An acidic helical surface poses a chemical problem: its carboxylates are well served by water, and a binder that covers them must replace that hydration while fitting the uncharged groups in between. Here the surface belongs to immunity protein 53 of a polymorphic toxin system from Streptosporangiaceae, and the binder is a nanobody.

Target sequence: MPVPPKQLKSLVEDEVDSHAYKHWPQLGEVTVRWRGSYGYLTGHWDDDEDDTGFPLARIEYLGSPEMWTFAIYQPSSDSYQESVLLNGRPVGTPNEALDCACTIHLAQTDDHTR

Starting nanobody: QVQLQESGGGLVQAGGSLRLSCTASGRTRRIYTRGWFRQAPGKDREFVAAIRWRDGSTDNAGSVKGRFTISRDNAKNTVYLQMNSLKPEDTAVYYCAAAHEILPRSASLYDYWGQGTQVTVSS

Predicted starting complex, target first:
Amino acid sequence: MPVPPKQLKSLVEDEVDSHAYKHWPQLGEVTVRWRGSYGYLTGHWDDDEDDTGFPLARIEYLGSPEMWTFAIYQPSSDSYQESVLLNGRPVGTPNEALDCACTIHLAQTDDHTR
Amino acid sequence: QVQLQESGGGLVQAGGSLRLSCTASGRTRRIYTRGWFRQAPGKDREFVAAIRWRDGSTDNAGSVKGRFTISRDNAKNTVYLQMNSLKPEDTAVYYCAAAHEILPRSASLYDYWGQGTQVTVSS
């Protein structure tokens, strides 16, 4: 059960937020919280951190910087469900997981304001 | 809106040293990279060095490796280029740049630019 090294965690945090800046401009920030081999991606409408954010996805480090599993956050059950990425594969990069989660969840941005 | 201001350029003899500074003002949130490019007369703008702001890791062009060192001071919001063992071919306008991308080498991937500072290395 590999745990991502500290340097890789730091890089993933910057990479996913940099990717979101370019491809998901409705988000003010994407942050990652780590526990063991898991990273929990959280989206924020406001870039000032007063926003606790909304869960997007969980990723699991498989021992290679390019190999992570993907689980989509399910608001109805407040849980994460393992899933496939947009290309149909169950393993990929953190940015691919972000794209998949944002595709699913940002179609519901008006729900967040209700 | 980010504004970049370079300083420290000038005239120096070959073998000498200079330190360039570039201070950022305005909103630097989500800017992950700062770097230096240079442009000699009649040439294209050329990557010199970049630093990842968060952890200080660096990338240097092969032509300056071992001679130039990029560094930063987070508190002063300033990036530096220490240039040692200068050669006449280092003569150029040096530009500070900043990017939302992580350590890009292509100038087209840098989002903000200073106005440049002249470095002239005499033989």

The site runs along the target's helical residues S10, L11, D14, E15, D17, S18 and Y21 to the backbone around G28. Numbering is sequential along each chain and follows no antibody scheme. Every structure and binding effect here is computed, not measured. Each round makes its substitutions in the nanobody, starting from the best design so far.

Problem: What does L109→G do in CDR3?

Solution: It is predicted to improve binding and is carried forward. Neither residue holds a steady contact with the target. Elsewhere, binder R30 settles against target D17 and binder R54 against target S10, while binder E101 loses its salt bridge to target K22. An indirect effect on loop shape is possible, but the contacts do not establish a cause.

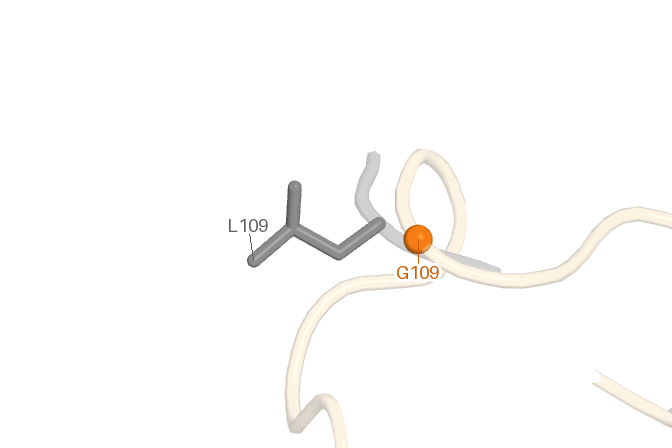
L109→G, with no target residue near enough to draw; close-ups show the old side chain in gray, the new in orange and target residues in blue. Only one of the repeated predictions is pictured each time, with dashes for its possible hydrogen bonds; the description keeps to bonds found in a majority of the models.

Problem: How does R30→H in CDR1 fare?

Solution: The variant is predicted to bind far more weakly. Histidine still hydrogen-bonds to target D17 and the G28 backbone and lies against Y21, but the salt bridge to D17 is gone. This acidic spot probably prefers a long, charged side chain to a shorter, mostly neutral ring.

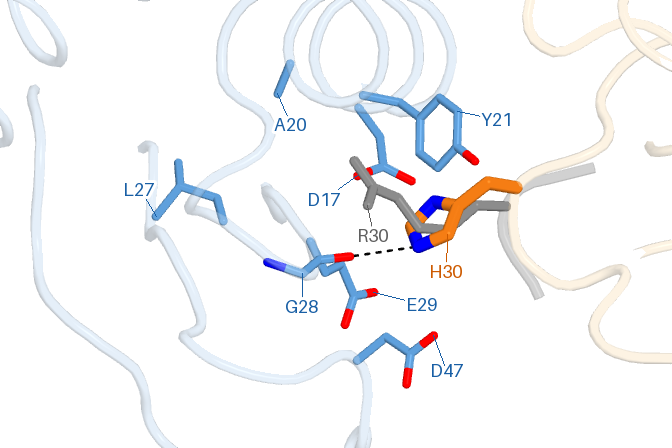
R30→H among target D17, Y21, G28 and E29.

Problem: What follows from H100→R in CDR3?

Solution: It is predicted to impair binding. Arginine keeps the backbone hydrogen bond to target S18 and still rests on Y21, but lacks histidine's hydrogen bond to that tyrosine. This loss may outweigh the regained salt bridge between binder E101 and target K22.

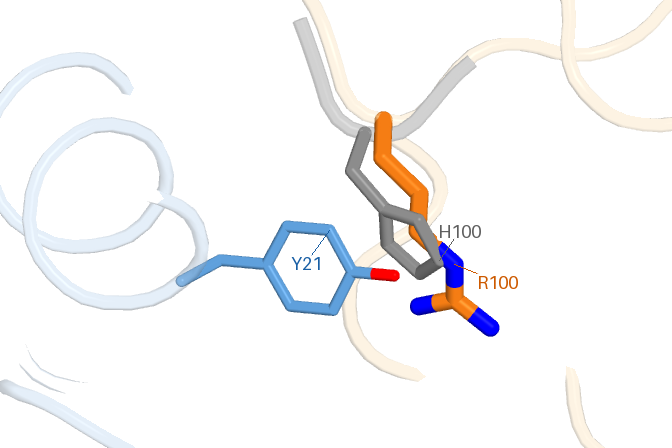
H100→R beside target Y21.

Problem: And H100→T, at the same position?

Solution: The design is much less likely to bind, by the model, which finds no reliable placement for it. Threonine may be too short to reproduce histidine's contacts with target Y21.

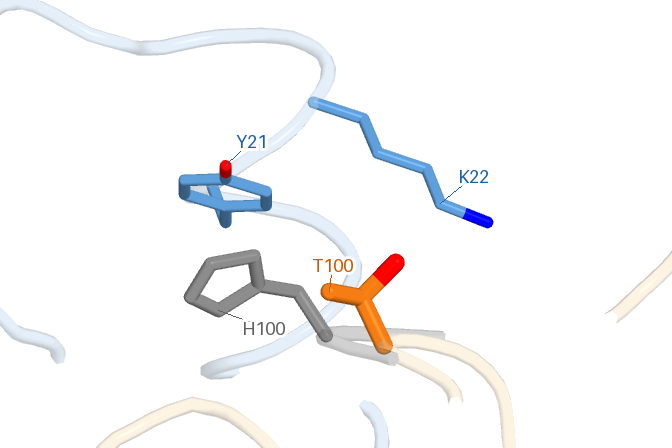
H100→T near target Y21 and K22.

Problem: What happens with R30→S in CDR1?

Solution: Predicted binding is far weaker, and the arrangement of the complex becomes uncertain. Serine presumably lacks the reach and charge with which arginine links target D17, Y21 and G28.

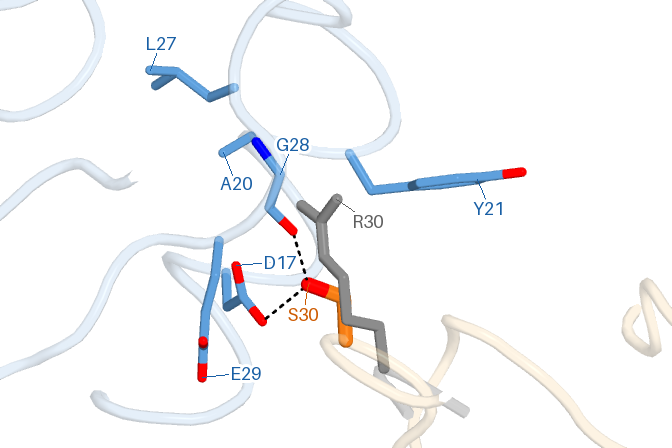
R30→S with target D17, Y21, L27 and G28.

Problem: How does the CDR3 pair E101→Q + I102→P affect binding?

Solution: Together they are predicted to impair it severely. Position 101 only grazes target S18 before and after, while proline keeps isoleucine's contacts with target D14 and E15 but not S18. Proline's backbone constraint or the lost charge could be responsible; this round cannot separate them.

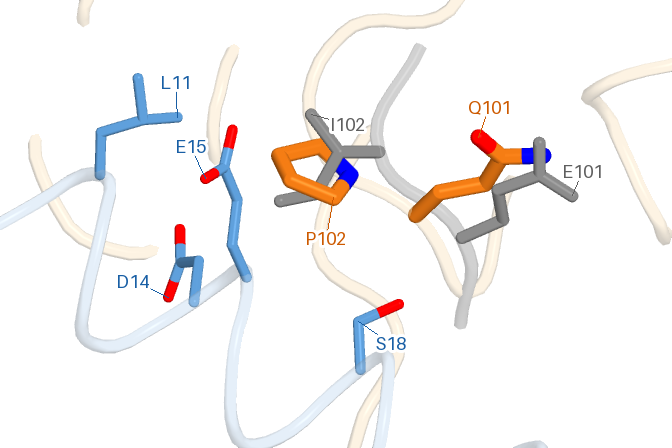
E101→Q + I102→P near target L11, D14, E15 and S18.

Problem: What does I102→V do on its own?

Solution: This variant is predicted to bind more tightly and becomes the best design so far. Valine stays against target D14 and E15 and gives up S18, just as proline does, so losing S18 is unlikely to explain the previous round. A smaller branched hydrocarbon may simply fit the helix more comfortably.

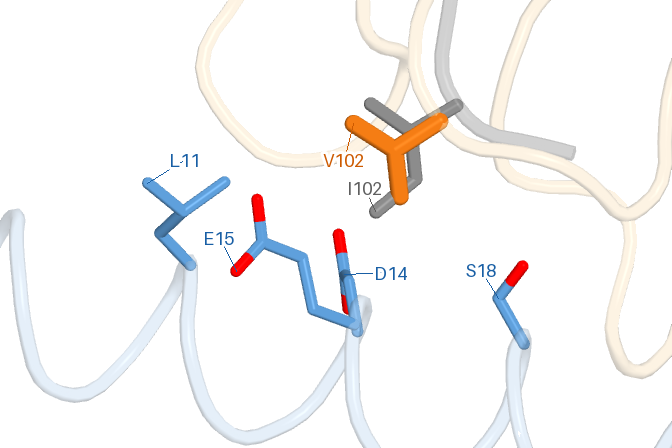
I102→V facing target L11, D14, E15 and S18.

Problem: What is the effect of Y32→K in CDR1?

Solution: Binding is predicted to be much weaker. Tyrosine covers target D14, D17 and S18 and hydrogen-bonds to D17. Lysine forms a salt bridge with D17 but leaves S18, and binder V102 loses touch with target E15. A broad ring seems worth more here than another positive charge.

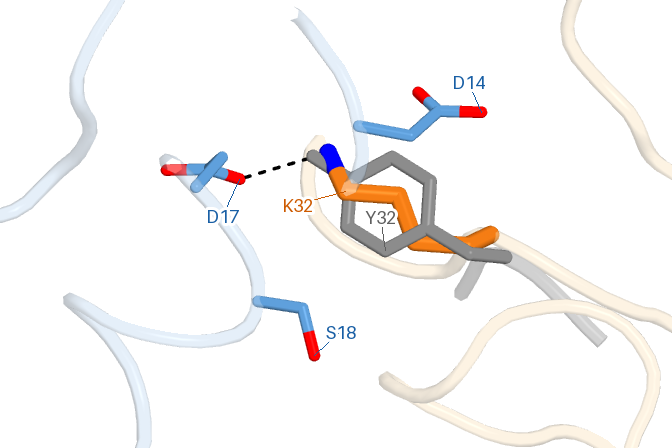
Y32→K beside target D14, D17 and S18.

Problem: How does the nanobody respond to H100→M?

Solution: By the model it is far less likely to bind, and no dependable complex emerges. Methionine offers bulk but neither histidine's ring nor its hydrogen-bonding nitrogens, suggesting that size alone does not satisfy target Y21.

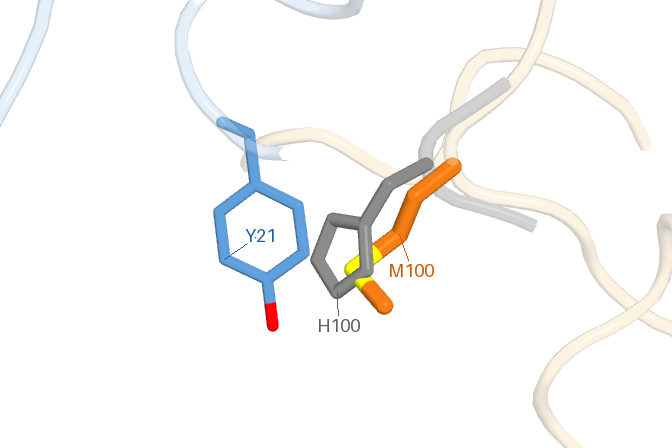
H100→M next to target Y21.

Problem: What does R52→Y do in CDR2?

Solution: Predicted binding is about the same, and R52 stays. Tyrosine keeps the contact with target L11, drops the hydrogen bonds to S10, and trades the D14 salt bridge for a hydrogen bond and close packing. The new interactions apparently offset the old.

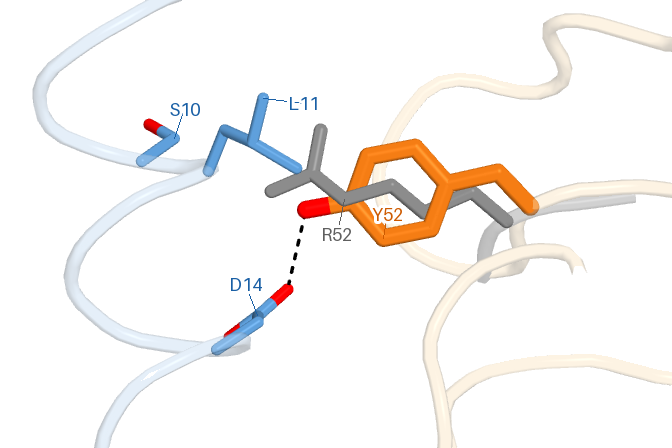
R52→Y with target S10, L11 and D14.

Problem: What comes of R30→T?

Solution: It is predicted to impair binding greatly. Threonine only brushes target D17, abandoning arginine's contacts with Y21 and G28. Neighbouring binder R29 picks up a salt bridge to target D17, but nearby charge seems a poor replacement for the whole network.

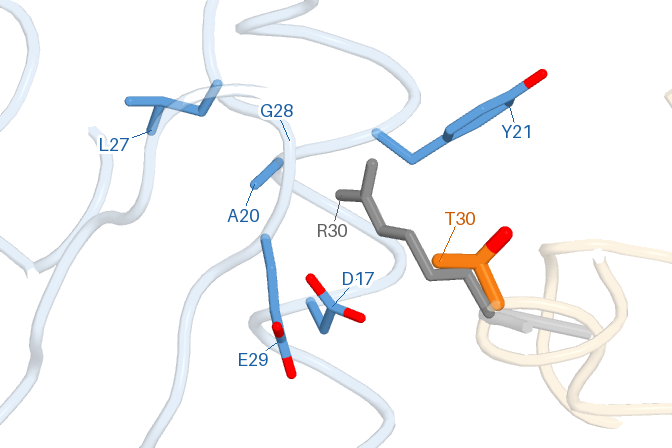
R30→T near target D17, Y21, G28 and E29.

Problem: How does R30→K + R52→K, spanning CDR1 and CDR2, compare?

Solution: Predicted binding is essentially unchanged, and both arginines stay. Binder K30 preserves the salt bridge to target D17 and contacts with Y21 and the G28 backbone. Binder K52 preserves the salt bridge to target D14 and contacts with S10 and L11. Some backbone hydrogen bonds disappear and contacts shift elsewhere, but lysine's length and charge appear sufficient in this pairing.

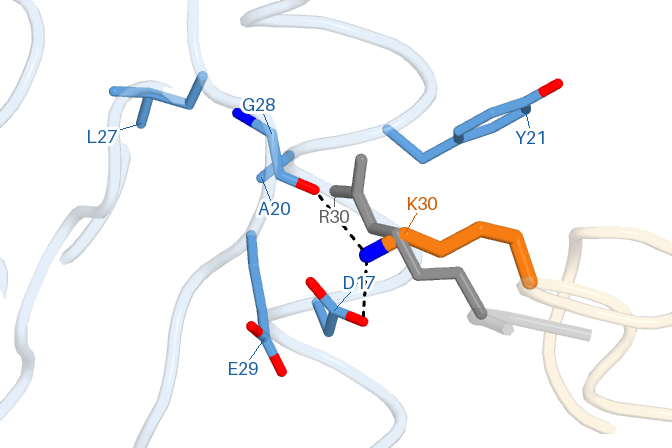
R30→K among target D17, Y21, G28 and E29.

Problem: What about R54→K + H100→S, in CDR2 and CDR3?

Solution: The pair makes binding much less likely, by the model, and leaves no trustworthy structure to inspect. Beforehand, binder R54 forms salt bridges with target E13 and D14, and binder H100 engages target Y21. Earlier rounds cast suspicion on losing histidine, though neither substitution is isolated here.

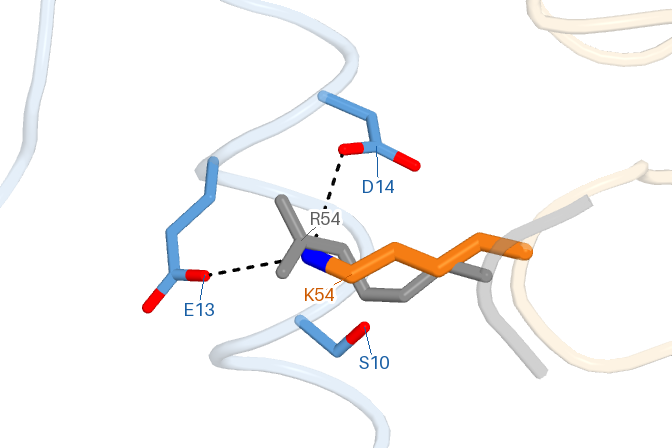
R54→K near target S10, E13 and D14.

Problem: What does V102→T change in CDR3?

Solution: The nanobody is predicted to bind more weakly. Threonine resembles valine in shape and still meets target D14 and E15, while binder R52 loses its hydrogen bond to the target S10 backbone. Partly burying a hydroxyl without a new partner may be the cost.

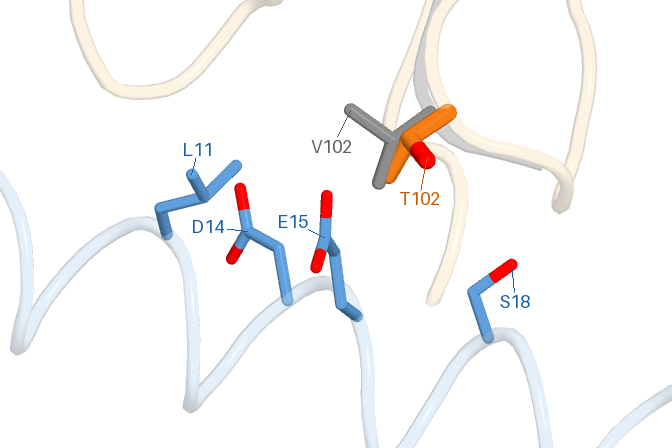
V102→T facing target L11, D14, E15 and S18.

Problem: How does the neighbouring substitution E101→Y fare?

Solution: It is predicted to impair binding sharply. Glutamate hardly reaches target S18, whereas tyrosine leans on target K22. The contacts do not explain so large a loss, though removing negative charge near that lysine could contribute.

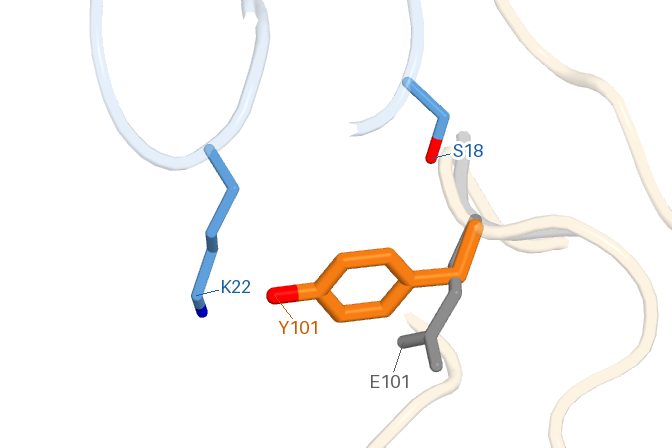
E101→Y with target S18 and K22.

Problem: What results from R29→F + R52→H, in CDR1 and CDR2?

Solution: Far weaker binding is predicted. Binder position 29 exchanges a hydrogen bond to the target G28 backbone for contact with target E29. Histidine at 52 still touches target L11, but loses the bonds to S10 and holds D14 by a hydrogen bond in place of a salt bridge. Either substitution, or the combined loss of positive charge, could be the cause.

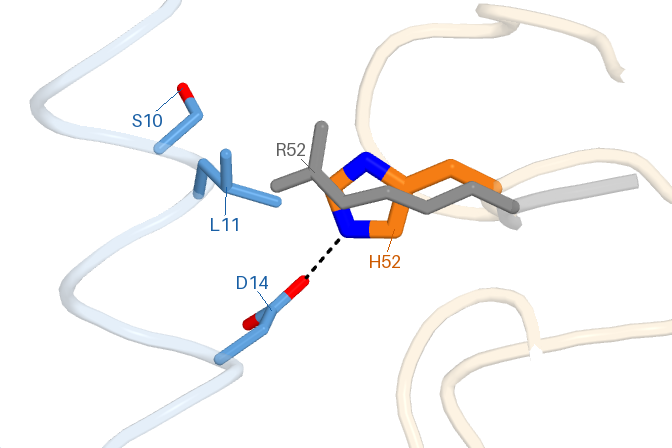
R52→H beside target S10, L11 and D14.

Problem: What does R54→A do in CDR2?

Solution: Predicted binding holds about level, and alanine is not adopted. It only skims target S10 and D14, giving up the hydrogen bond to S10 and the salt bridges to E13 and D14. Those interactions may barely repay the cost of ordering and dehydrating arginine.

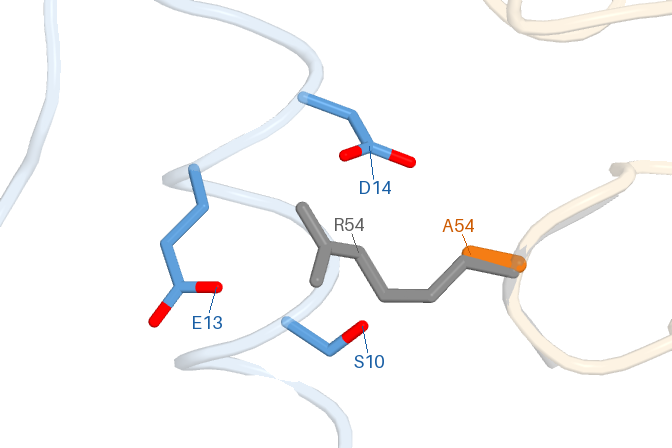
R54→A near target S10, E13 and D14.

Problem: How does Y32→F + R54→S, in CDR1 and CDR2, turn out?

Solution: The design is predicted to bind more tightly, and both substitutions are kept. Phenylalanine covers target D14, D17 and S18 without tyrosine's hydrogen bond to D17. Serine replaces arginine's salt bridges and S10 contacts with a hydrogen bond to target D14. This fits a need for a ring at 32 and little need for charge at 54, but neither substitution can take the credit alone.

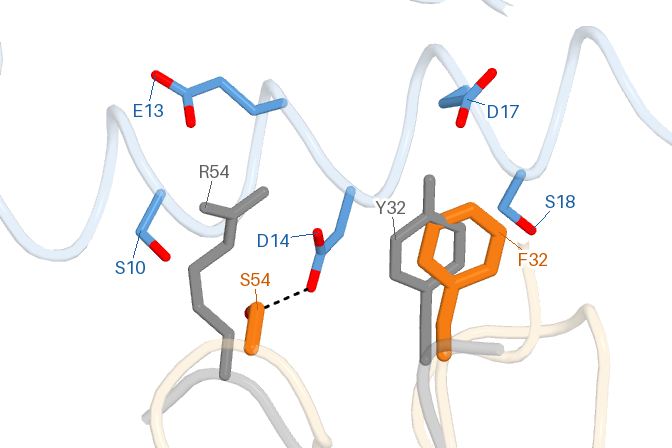
Y32→F + R54→S with target S10, E13, D14, D17 and S18.

The best design overall carries Y32→F + R54→S + I102→V + L109→G. It is predicted to bind far more tightly than the starting nanobody, with a confidently modelled interface.

Final nanobody: QVQLQESGGGLVQAGGSLRLSCTASGRTRRIFTRGWFRQAPGKDREFVAAIRWSDGSTDNAGSVKGRFTISRDNAKNTVYLQMNSLKPEDTAVYYCAAAHEVLPRSASGYDYWGQGTQVTVSS

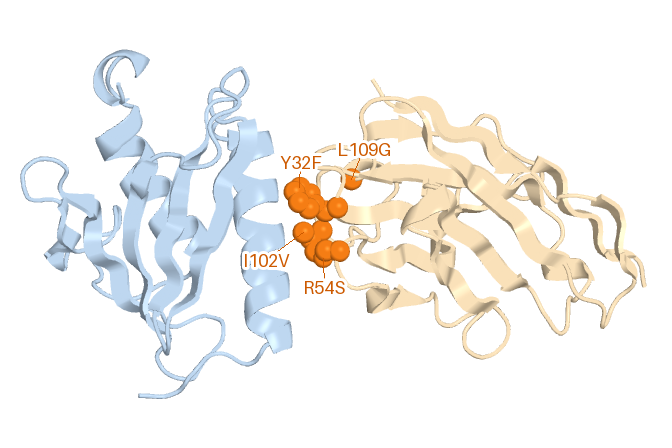
The final complex, with the target pale blue, the binder pale orange and side chains that differ from the start as orange spheres.

For this target, the predictions favor an interface carried by binder positions 30, 32, 100 and 102. They call for a long cation at 30 to link target D17, Y21 and the G28 backbone, and an aromatic ring at 32 over target D14, D17 and S18. They prefer histidine at 100 to engage target Y21, and a compact hydrophobe, valine, at 102 against target D14 and E15. Binder position 52 accepts arginine or tyrosine, and lysine alongside K30, while 54 can be small and 109 does better as glycine.

The predictions argue against short side chains at 30, replacing H100, threonine at 102, tyrosine at 101, and the pairs E101→Q + I102→P and R29→F + R52→H. They also discourage adding positive charge merely because the target is acidic: lysine at 32 gains a salt bridge yet is predicted to bind far more weakly than the ring it replaces.